The target was HrtA from Actinomycetota, the putative ATP-binding protein of a hemin import system, although the sequence used may be only one domain of it.

Target sequence: MPALQLRNVRKTYQSGDSEIVALDHANLEVPDDEILALIGPSGSGKTTLLSIAGGLLSPSEGNVVVGGHDITEYSAKDLTRFRREEVGFVFQTVNLVPFLTARENIMVAAELAGRGSEKAARARADQLLEELGLARRADNLPAQLSGGERQRVAIGRALMNEPKLILVDEPTSALDTKLGNQVMELIVGEVKSRKTAAIIVTHDTRMVHYADRTVSITDGVLAA

Starting minibinder, 64 residues: MDIVDKFIEYMRKNYSDDPNYKKLEKVLKKFKENRDGMTEEEVRETADEIVWIFSGLSVYDKLQ

Computed backbone of the complex, before any changes:
Amino acid sequence: MPALQLRNVRKTYQSGDSEIVALDHANLEVPDDEILALIGPSGSGKTTLLSIAGGLLSPSEGNVVVGGHDITEYSAKDLTRFRREEVGFVFQTVNLVPFLTARENIMVAAELAGRGSEKAARARADQLLEELGLARRADNLPAQLSGGERQRVAIGRALMNEPKLILVDEPTSALDTKLGNQVMELIVGEVKSRKTAAIIVTHDTRMVHYADRTVSITDGVLAA
Amino acid sequence: MDIVDKFIEYMRKNYSDDPNYKKLEKVLKKFKENRDGMTEEEVRETADEIVWIFSGLSVYDKLQ
Repeated sequence: MPALQLRNVRKTYQSGDSEIVALDHANLEVPDDEILALIGPSGSGKTTLLSIAGGLLSPSEGNVVVGGHDITEYSAKDLTRFRREEVGFVFQTVNLVPFLTARENIMVAAELAGRGSEKAARARADQLLEELGLARRADNLPAQLSGGERQRVAIGRALMNEPKLILVDEPTSALDTKLGNQVMELIVGEVKSRKTAAIIVTHDTRMVHYADRTVSITDGVLAA
Repeated sequence: MDIVDKFIEYMRKNYSDDPNYKKLEKVLKKFKENRDGMTEEEVRETADEIVWIFSGLSVYDKLQ
């Protein structure tokens, strides 16, 4: 059973008197343990595809299946639970909760999902911080962290609830090559160590080699 | 009404029947306790982040 399946997904928007087709009957399967790179020019539908896969946006037609569950017709409340429990989002720009330490910023994802004991949440958050090279920063507030350190805390938060699907939108576009590689290696490590799947949207060809497979998208149409 | 109080009321109205709402209330209480040290921009960004972590949505623009 694939971690993600898009079945004839179409997404349209009304623009004046005309219809804009953002995705045109997209079909995609991403199995567990696969990292897929999604590449294409600006405006090609990459963000629309990620948003639909993550339950942020409903398709106009077709079906979205995550972890064997068709989420297409989920209520707003069911989608809220789905995103909280099953999806990890990693964005280019990151904000942390400024009154929570690095550890607490990661732990709050589990707390708000009602996931596990506080002791188990702390142990996992500390493990994630160790893997992120931030063990010595665990008790620091975001104001005491560099931009790159804050981004790595946000990655830990996205991974905290052991999501079935990790969606990564241009995570390295504002980073130097060294930090970008570190971020990608951490994401890859988590995906490979836990039977998860990832879609990584990037235009950075240096980062594409981290993926198991590359799919291009042009004008809303997927091509292998 | 302060923007944090407005945000807390919004979260109560929209999520009070969520089974994890009591956990959210703890975070909201801490937010209110730390309000005085934050600029209005920091408050808006923090509120958006809390909503994002809890629901995957942004709600700050709706509070204005």

The site on the target combined a largely hydrophobic surface (Leu56, Phe89, Phe91, Val97 to Leu100, Val108 and Leu112) with the basic residues Lys77, Arg83, Arg84 and Arg157. The starting binder met it mainly with its second and third helices and the loop preceding the second. All structures and outcomes below were model predictions, and none was tested experimentally.

## Candidate 1: N20G

Here N20G raised predicted binding, and the candidate became the current lead. Asn20, in the binder's second helix, had rested against target Leu112 and Ala113, whereas glycine only grazed Arg84 and Leu112. The pose shifted, bringing binder Val27 against target Phe99 and binder Lys30 against Leu100. Removing the side chain may have let the helix settle more favorably.

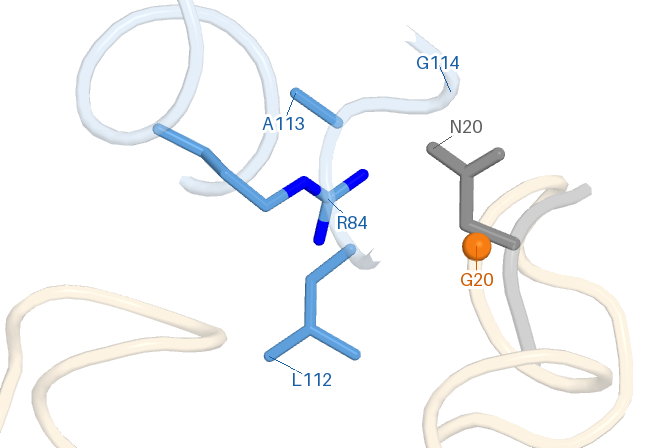
N20G is shown with the old side chain in gray, the new residue in orange, and target Arg84, Leu112, Ala113 and Gly114 in blue. Only one of the repeated predictions is pictured each time, with dashes for its possible hydrogen bonds; the text follows the consensus of the predictions, so the two can differ.

## Candidate 2: E49L

The binder with E49L matched the current lead in predicted binding, and the mutation was not kept. Glu49, in the third helix, had formed a salt bridge with target Arg157. Leucine lost it, stayed against Asn95 and Leu96, and reached Val97. The added nonpolar contact may have offset the lost charge pair.

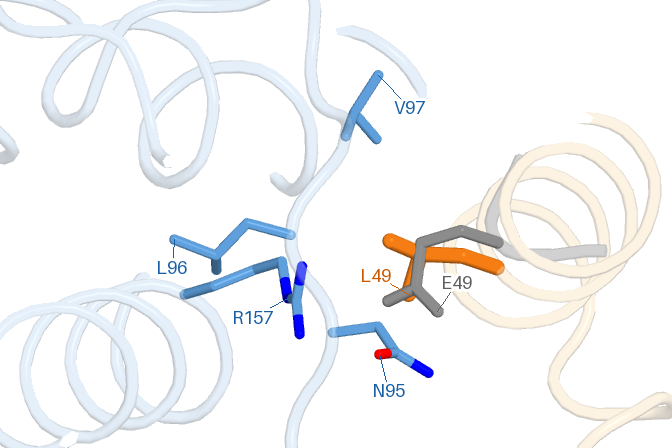
E49L is shown with target Asn95, Leu96, Val97 and Arg157.

## Candidate 3: F54Y

Relative to the current lead, F54Y gave a poorer predicted binder and was dropped. Both residues, in the third helix, lay against target Arg84 and Leu112 and hydrogen-bonded to Arg84 through their backbone. These contacts did not explain the loss, though the added hydroxyl may have been costly to bury.

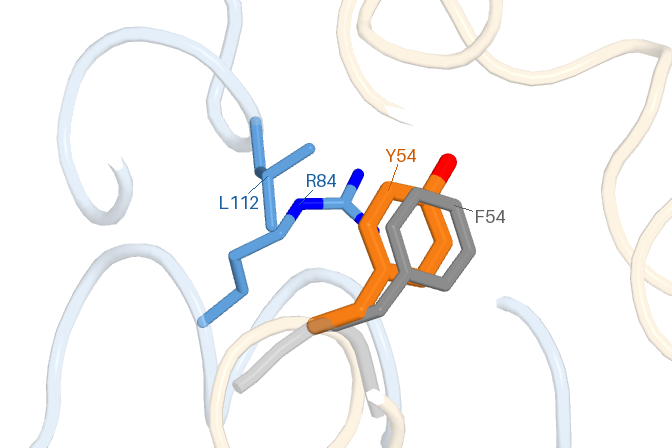
F54Y is shown with target Arg84 and Leu112.

## Candidate 4: K23D and I53V

Against the current lead, K23D with I53V likely lost on computed binding, and neither was kept. Aspartate stayed beside target Glu111, as lysine had, placing like charges together. The shorter Val53 retained target Leu112 and Arg157 but no longer reached Val108, and binder Lys30 left Leu100. Either repulsion or looser packing could have been responsible.

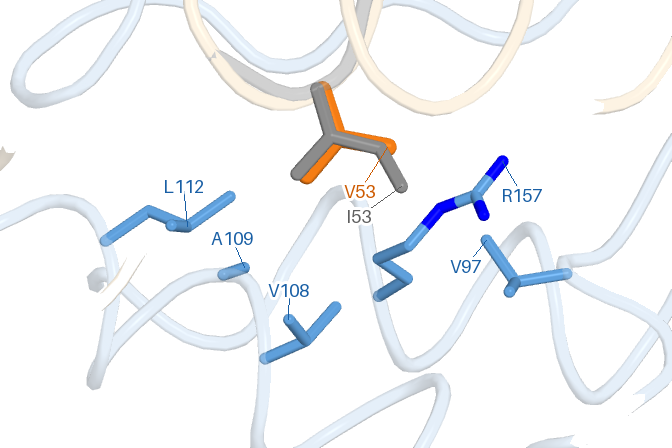
I53V is shown with target Val97, Val108, Ala109, Leu112 and Arg157.

## Candidate 5: K30R

As a result of K30R, predicted affinity was gained, and the mutation was carried forward. In the second helix, arginine preserved lysine's contact with target Phe99 and its salt bridge to Glu104. It gave up Leu100 but hydrogen-bonded to the Phe99 backbone. The guanidinium group, with its additional donors, plausibly suited this loop better.

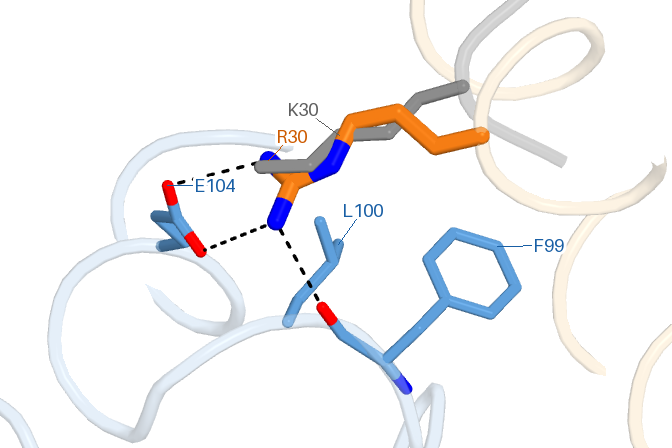
K30R is shown with target Phe99, Leu100 and Glu104.

## Candidate 6: G20N and R30E

Here G20N with R30E lowered predicted binding, and both were discarded. The restored Asn20 met target Leu112 and Ala113 and hydrogen-bonded to the Leu112 backbone. Glu30 still touched target Phe99 but lost both the backbone hydrogen bond and the salt bridge to Glu104, whose charge it now shared. Binder Val27 also left Phe99, and binder Trp52 left Leu56. Both mutations undid earlier favorable changes, so both may have contributed.

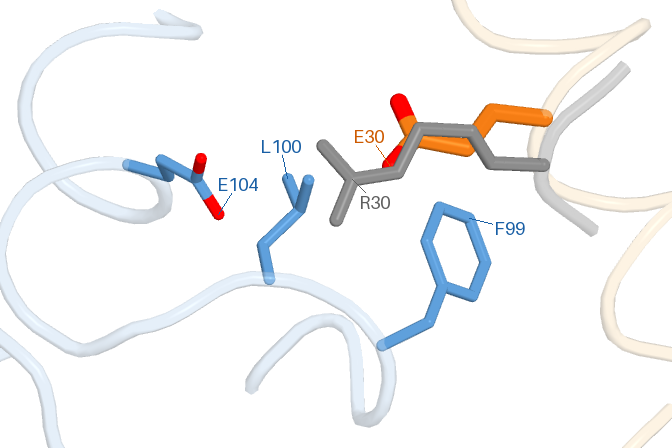
R30E is shown with target Phe99, Leu100 and Glu104.

## Candidate 7: Y60Q and Q64V

The binder with Y60Q and Q64V underperformed the current lead in predicted binding and was set aside. Neither position, in the binder's C-terminal tail, touched the target consistently before or after mutation, so the contacts offered no explanation.

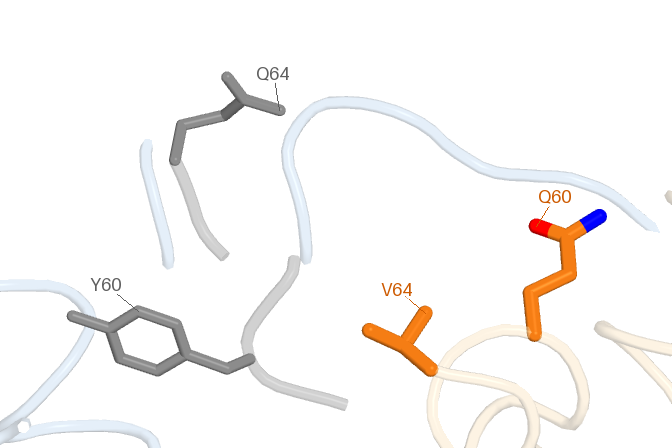
Y60Q and Q64V are shown with the old binder laid onto the new pose and no target residue close enough to be drawn.

## Candidate 8: K23A and F31L

Relative to the current lead, K23A with F31L gave a better predicted binder, which replaced it. In the second helix, Ala23 touched target Leu112 as well as Glu111, and Leu31 took over the phenylalanine's contact with Phe99. Binder Tyr15, Ile50 and Ile53 gained contacts with target Thr80, Val97 and Ala109, respectively. Meanwhile, binder Val27 left Phe99, and Arg30 lost its hydrogen bond and salt bridge, which therefore appeared dispensable in this setting. Smaller side chains may have allowed closer seating, but neither mutation was tested alone.

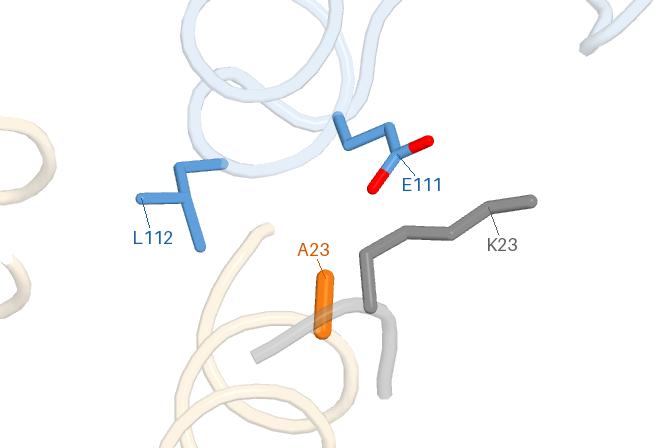
K23A is shown with target Glu111 and Leu112.

## Candidate 9: D17W and E49P

Against the current lead, D17W with E49P likely lost on computed binding by a wide margin, and the pair was dropped. Trp17, in the loop, touched target Lys77 without aspartate's salt bridge. Pro49 lay against target Asn95, Leu96 and Val97 and lost the salt bridge to Arg157. Leucine had made the same trade without a predicted penalty, so proline's tendency to disrupt helices was a plausible cause, although tryptophan could have contributed.

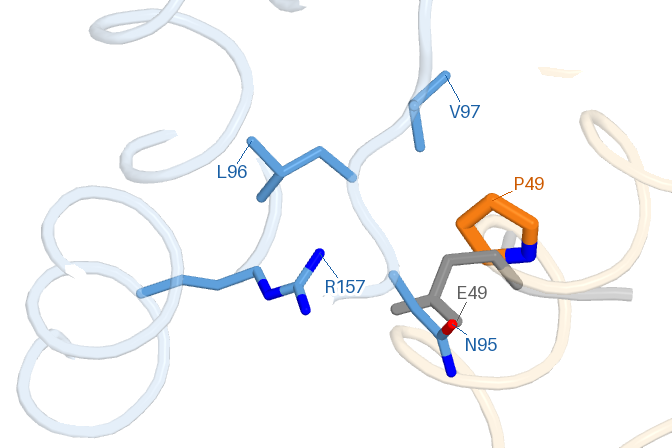
E49P is shown with target Asn95, Leu96, Val97 and Arg157.

## Candidate 10: L57T

As a result of L57T, predicted affinity was neither gained nor lost, and leucine was retained. Leu57, just beyond the third helix, had rested against target Arg83, which the smaller, more polar threonine only brushed. Binder Ile53 also slipped from target Ala109. Neither contact seemed to contribute much.

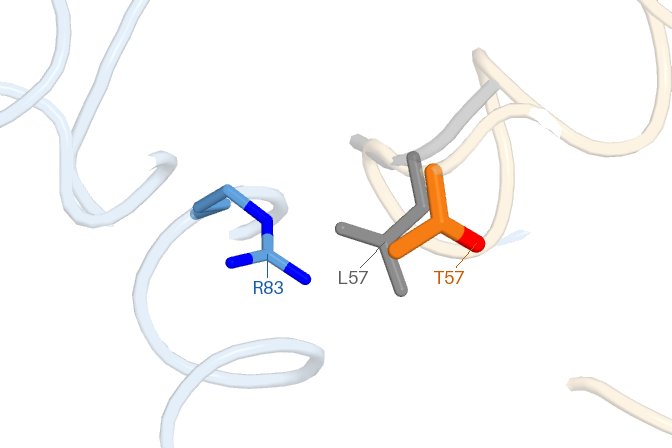
L57T is shown with target Arg83.

## Candidate 11: N14R and V27L

Here N14R with V27L raised predicted binding, and both were carried forward. Position 14, in the first helix, made only marginal contact with target Lys77 as either residue. In the second helix, Val27 had merely skimmed target Phe99, Val108 and Leu112, whereas the longer leucine sat firmly against Phe99, Leu100 and Leu112. Better filling of this hydrophobic patch was the likelier explanation, though the mutations were not separated.

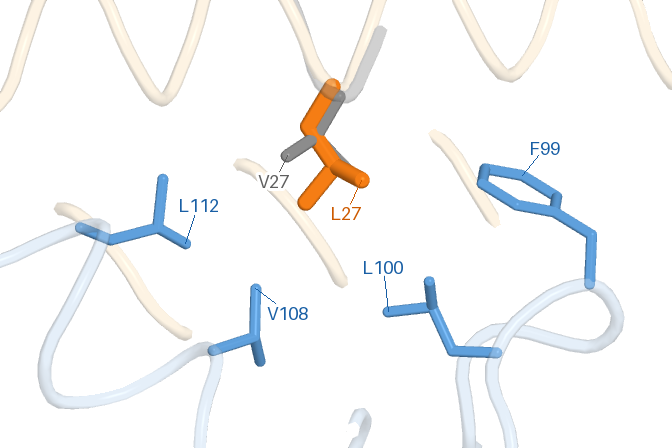
V27L is shown with target Phe99, Leu100, Val108 and Leu112.

## Candidate 12: D17Y

The binder with D17Y matched the current lead in predicted binding, and aspartate was retained. Tyrosine replaced the loop's salt bridge to target Lys77 with a packing contact on the same residue. This tolerance of an aromatic group strengthened the suspicion that proline had caused the loss in candidate 9.

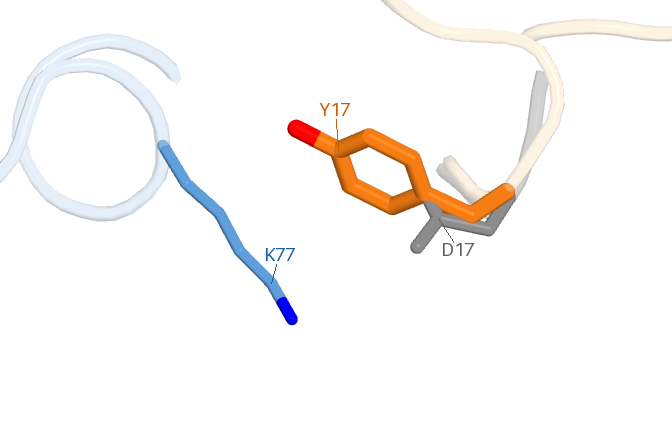
D17Y is shown with target Lys77.

## Candidate 13: R30L and S55D

Relative to the current lead, R30L with S55D gave a poorer predicted binder and was not kept. Leu30, like arginine, touched target Phe99. Asp55, in the third helix, kept serine's backbone hydrogen bond to target Arg83 and added a salt bridge with it, plus a hydrogen bond to Thr80. However, binder Tyr15 lost its hydrogen bond and packing with Thr80, and binder Leu27 left Leu100. Aspartate may have displaced the tyrosine, or the loss of arginine may have mattered.

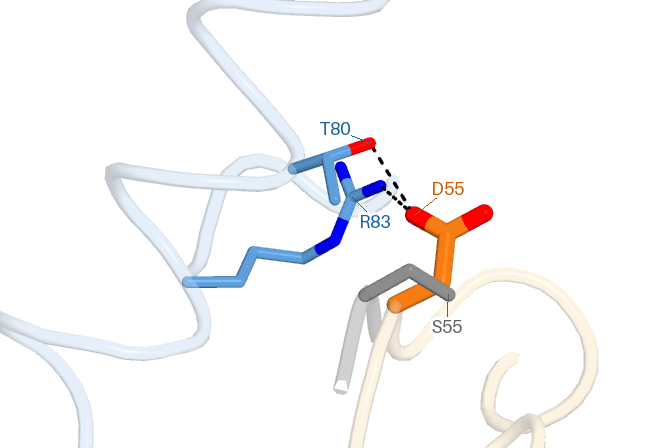
S55D is shown with target Thr80 and Arg83.

## Candidate 14: L24I and T46M

Against the current lead, L24I with T46M likely lost heavily on computed binding, and both were discarded. Ile24 kept leucine's contact with target Leu112. In the third helix, Thr46 had touched target Pro98, and methionine also reached Val97 and Phe99. Binder Ile50 left Val97, and binder Tyr15 separated from Thr80. The long methionine may have crowded the target loop, or the β-branched isoleucine may have fitted the second helix poorly.

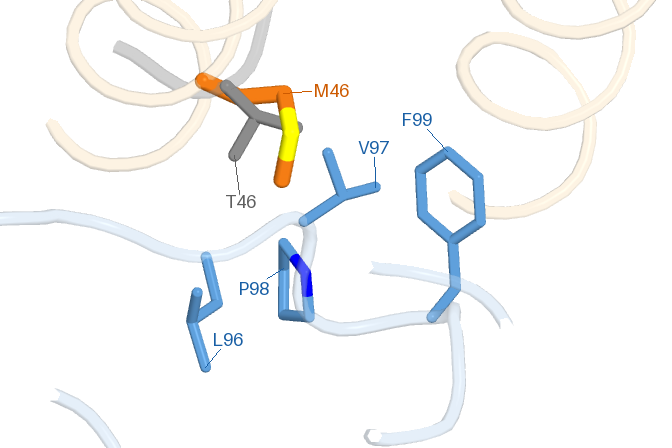
T46M is shown with target Leu96, Val97, Pro98 and Phe99.

## Candidate 15: L27F

As a result of L27F, much predicted affinity was lost, and leucine was retained. Phenylalanine kept target Phe99, Leu100 and Leu112 and added Val97 and Val108. Farther away, binder Tyr15 lost its hold on target Thr80, and binder Asp17 lost its salt bridge to Lys77. The ring was probably too bulky for the patch and altered how the binder sat.

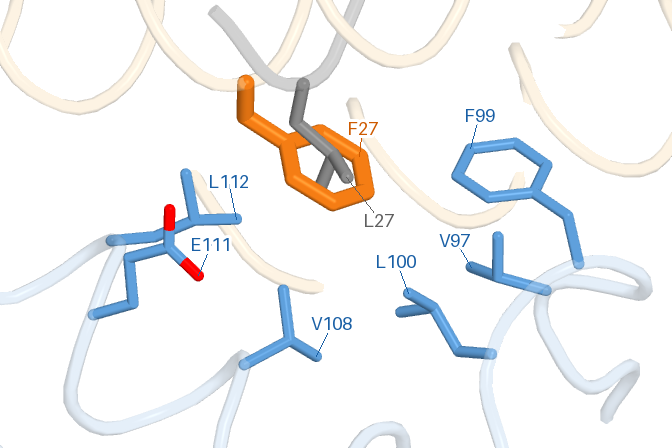
L27F is shown with target Val97, Phe99, Leu100, Val108, Glu111 and Leu112.

## Final design and preferences of the site

Candidate 11 was the best design overall, carrying N14R, N20G, K23A, V27L, K30R and F31L. It was predicted to bind far better than the starting design, with a confidently modelled interface.

Final sequence: MDIVDKFIEYMRKRYSDDPGYKALEKLLKRLKENRDGMTEEEVRETADEIVWIFSGLSVYDKLQ

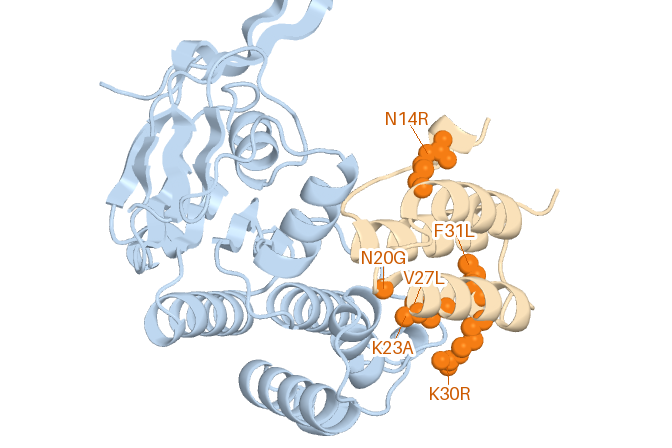
The final complex is shown with the target in pale blue, the binder in pale orange, and side chains that differ from the start as orange spheres.

The predictions favored a hydrophobic core of closely fitting side chains. Binder Leu24, Leu27, Ile53 and Phe54 surrounded target Leu112, while Leu27, Arg30, Leu31 and Asn34 covered target Phe99. Binder Thr46 and Ile50 met Pro98 and Val97, and Trp52, which was never varied, lay against Leu56, Phe89 and Phe91. The preferred binder residues were glycine at 20, arginine at 30 and phenylalanine at 54, with alanine at 23 and leucine at 27 and 31 supported as parts of paired mutations.

Polar contacts completed the interface, including binder Tyr15 with target Thr80, Asp18 with Arg84, and the backbones of Phe54 and Ser55 with Arg84 and Arg83. The salt bridges from binder Asp17 and Glu49 could each be exchanged for packing without a predicted cost.

The predictions disfavored phenylalanine at binder position 27 and tyrosine at 54. Less certainly, because they were tested only in pairs, they argued against acidic residues at 23, 30 and 55, isoleucine at 24, leucine at 30, methionine at 46, proline at 49, valine at 53 and the mutated tail. Extra local contacts often accompanied weaker predicted binding when contacts elsewhere were lost, so the site appeared to favor side chains that filled the available space without unseating the rest of the binder.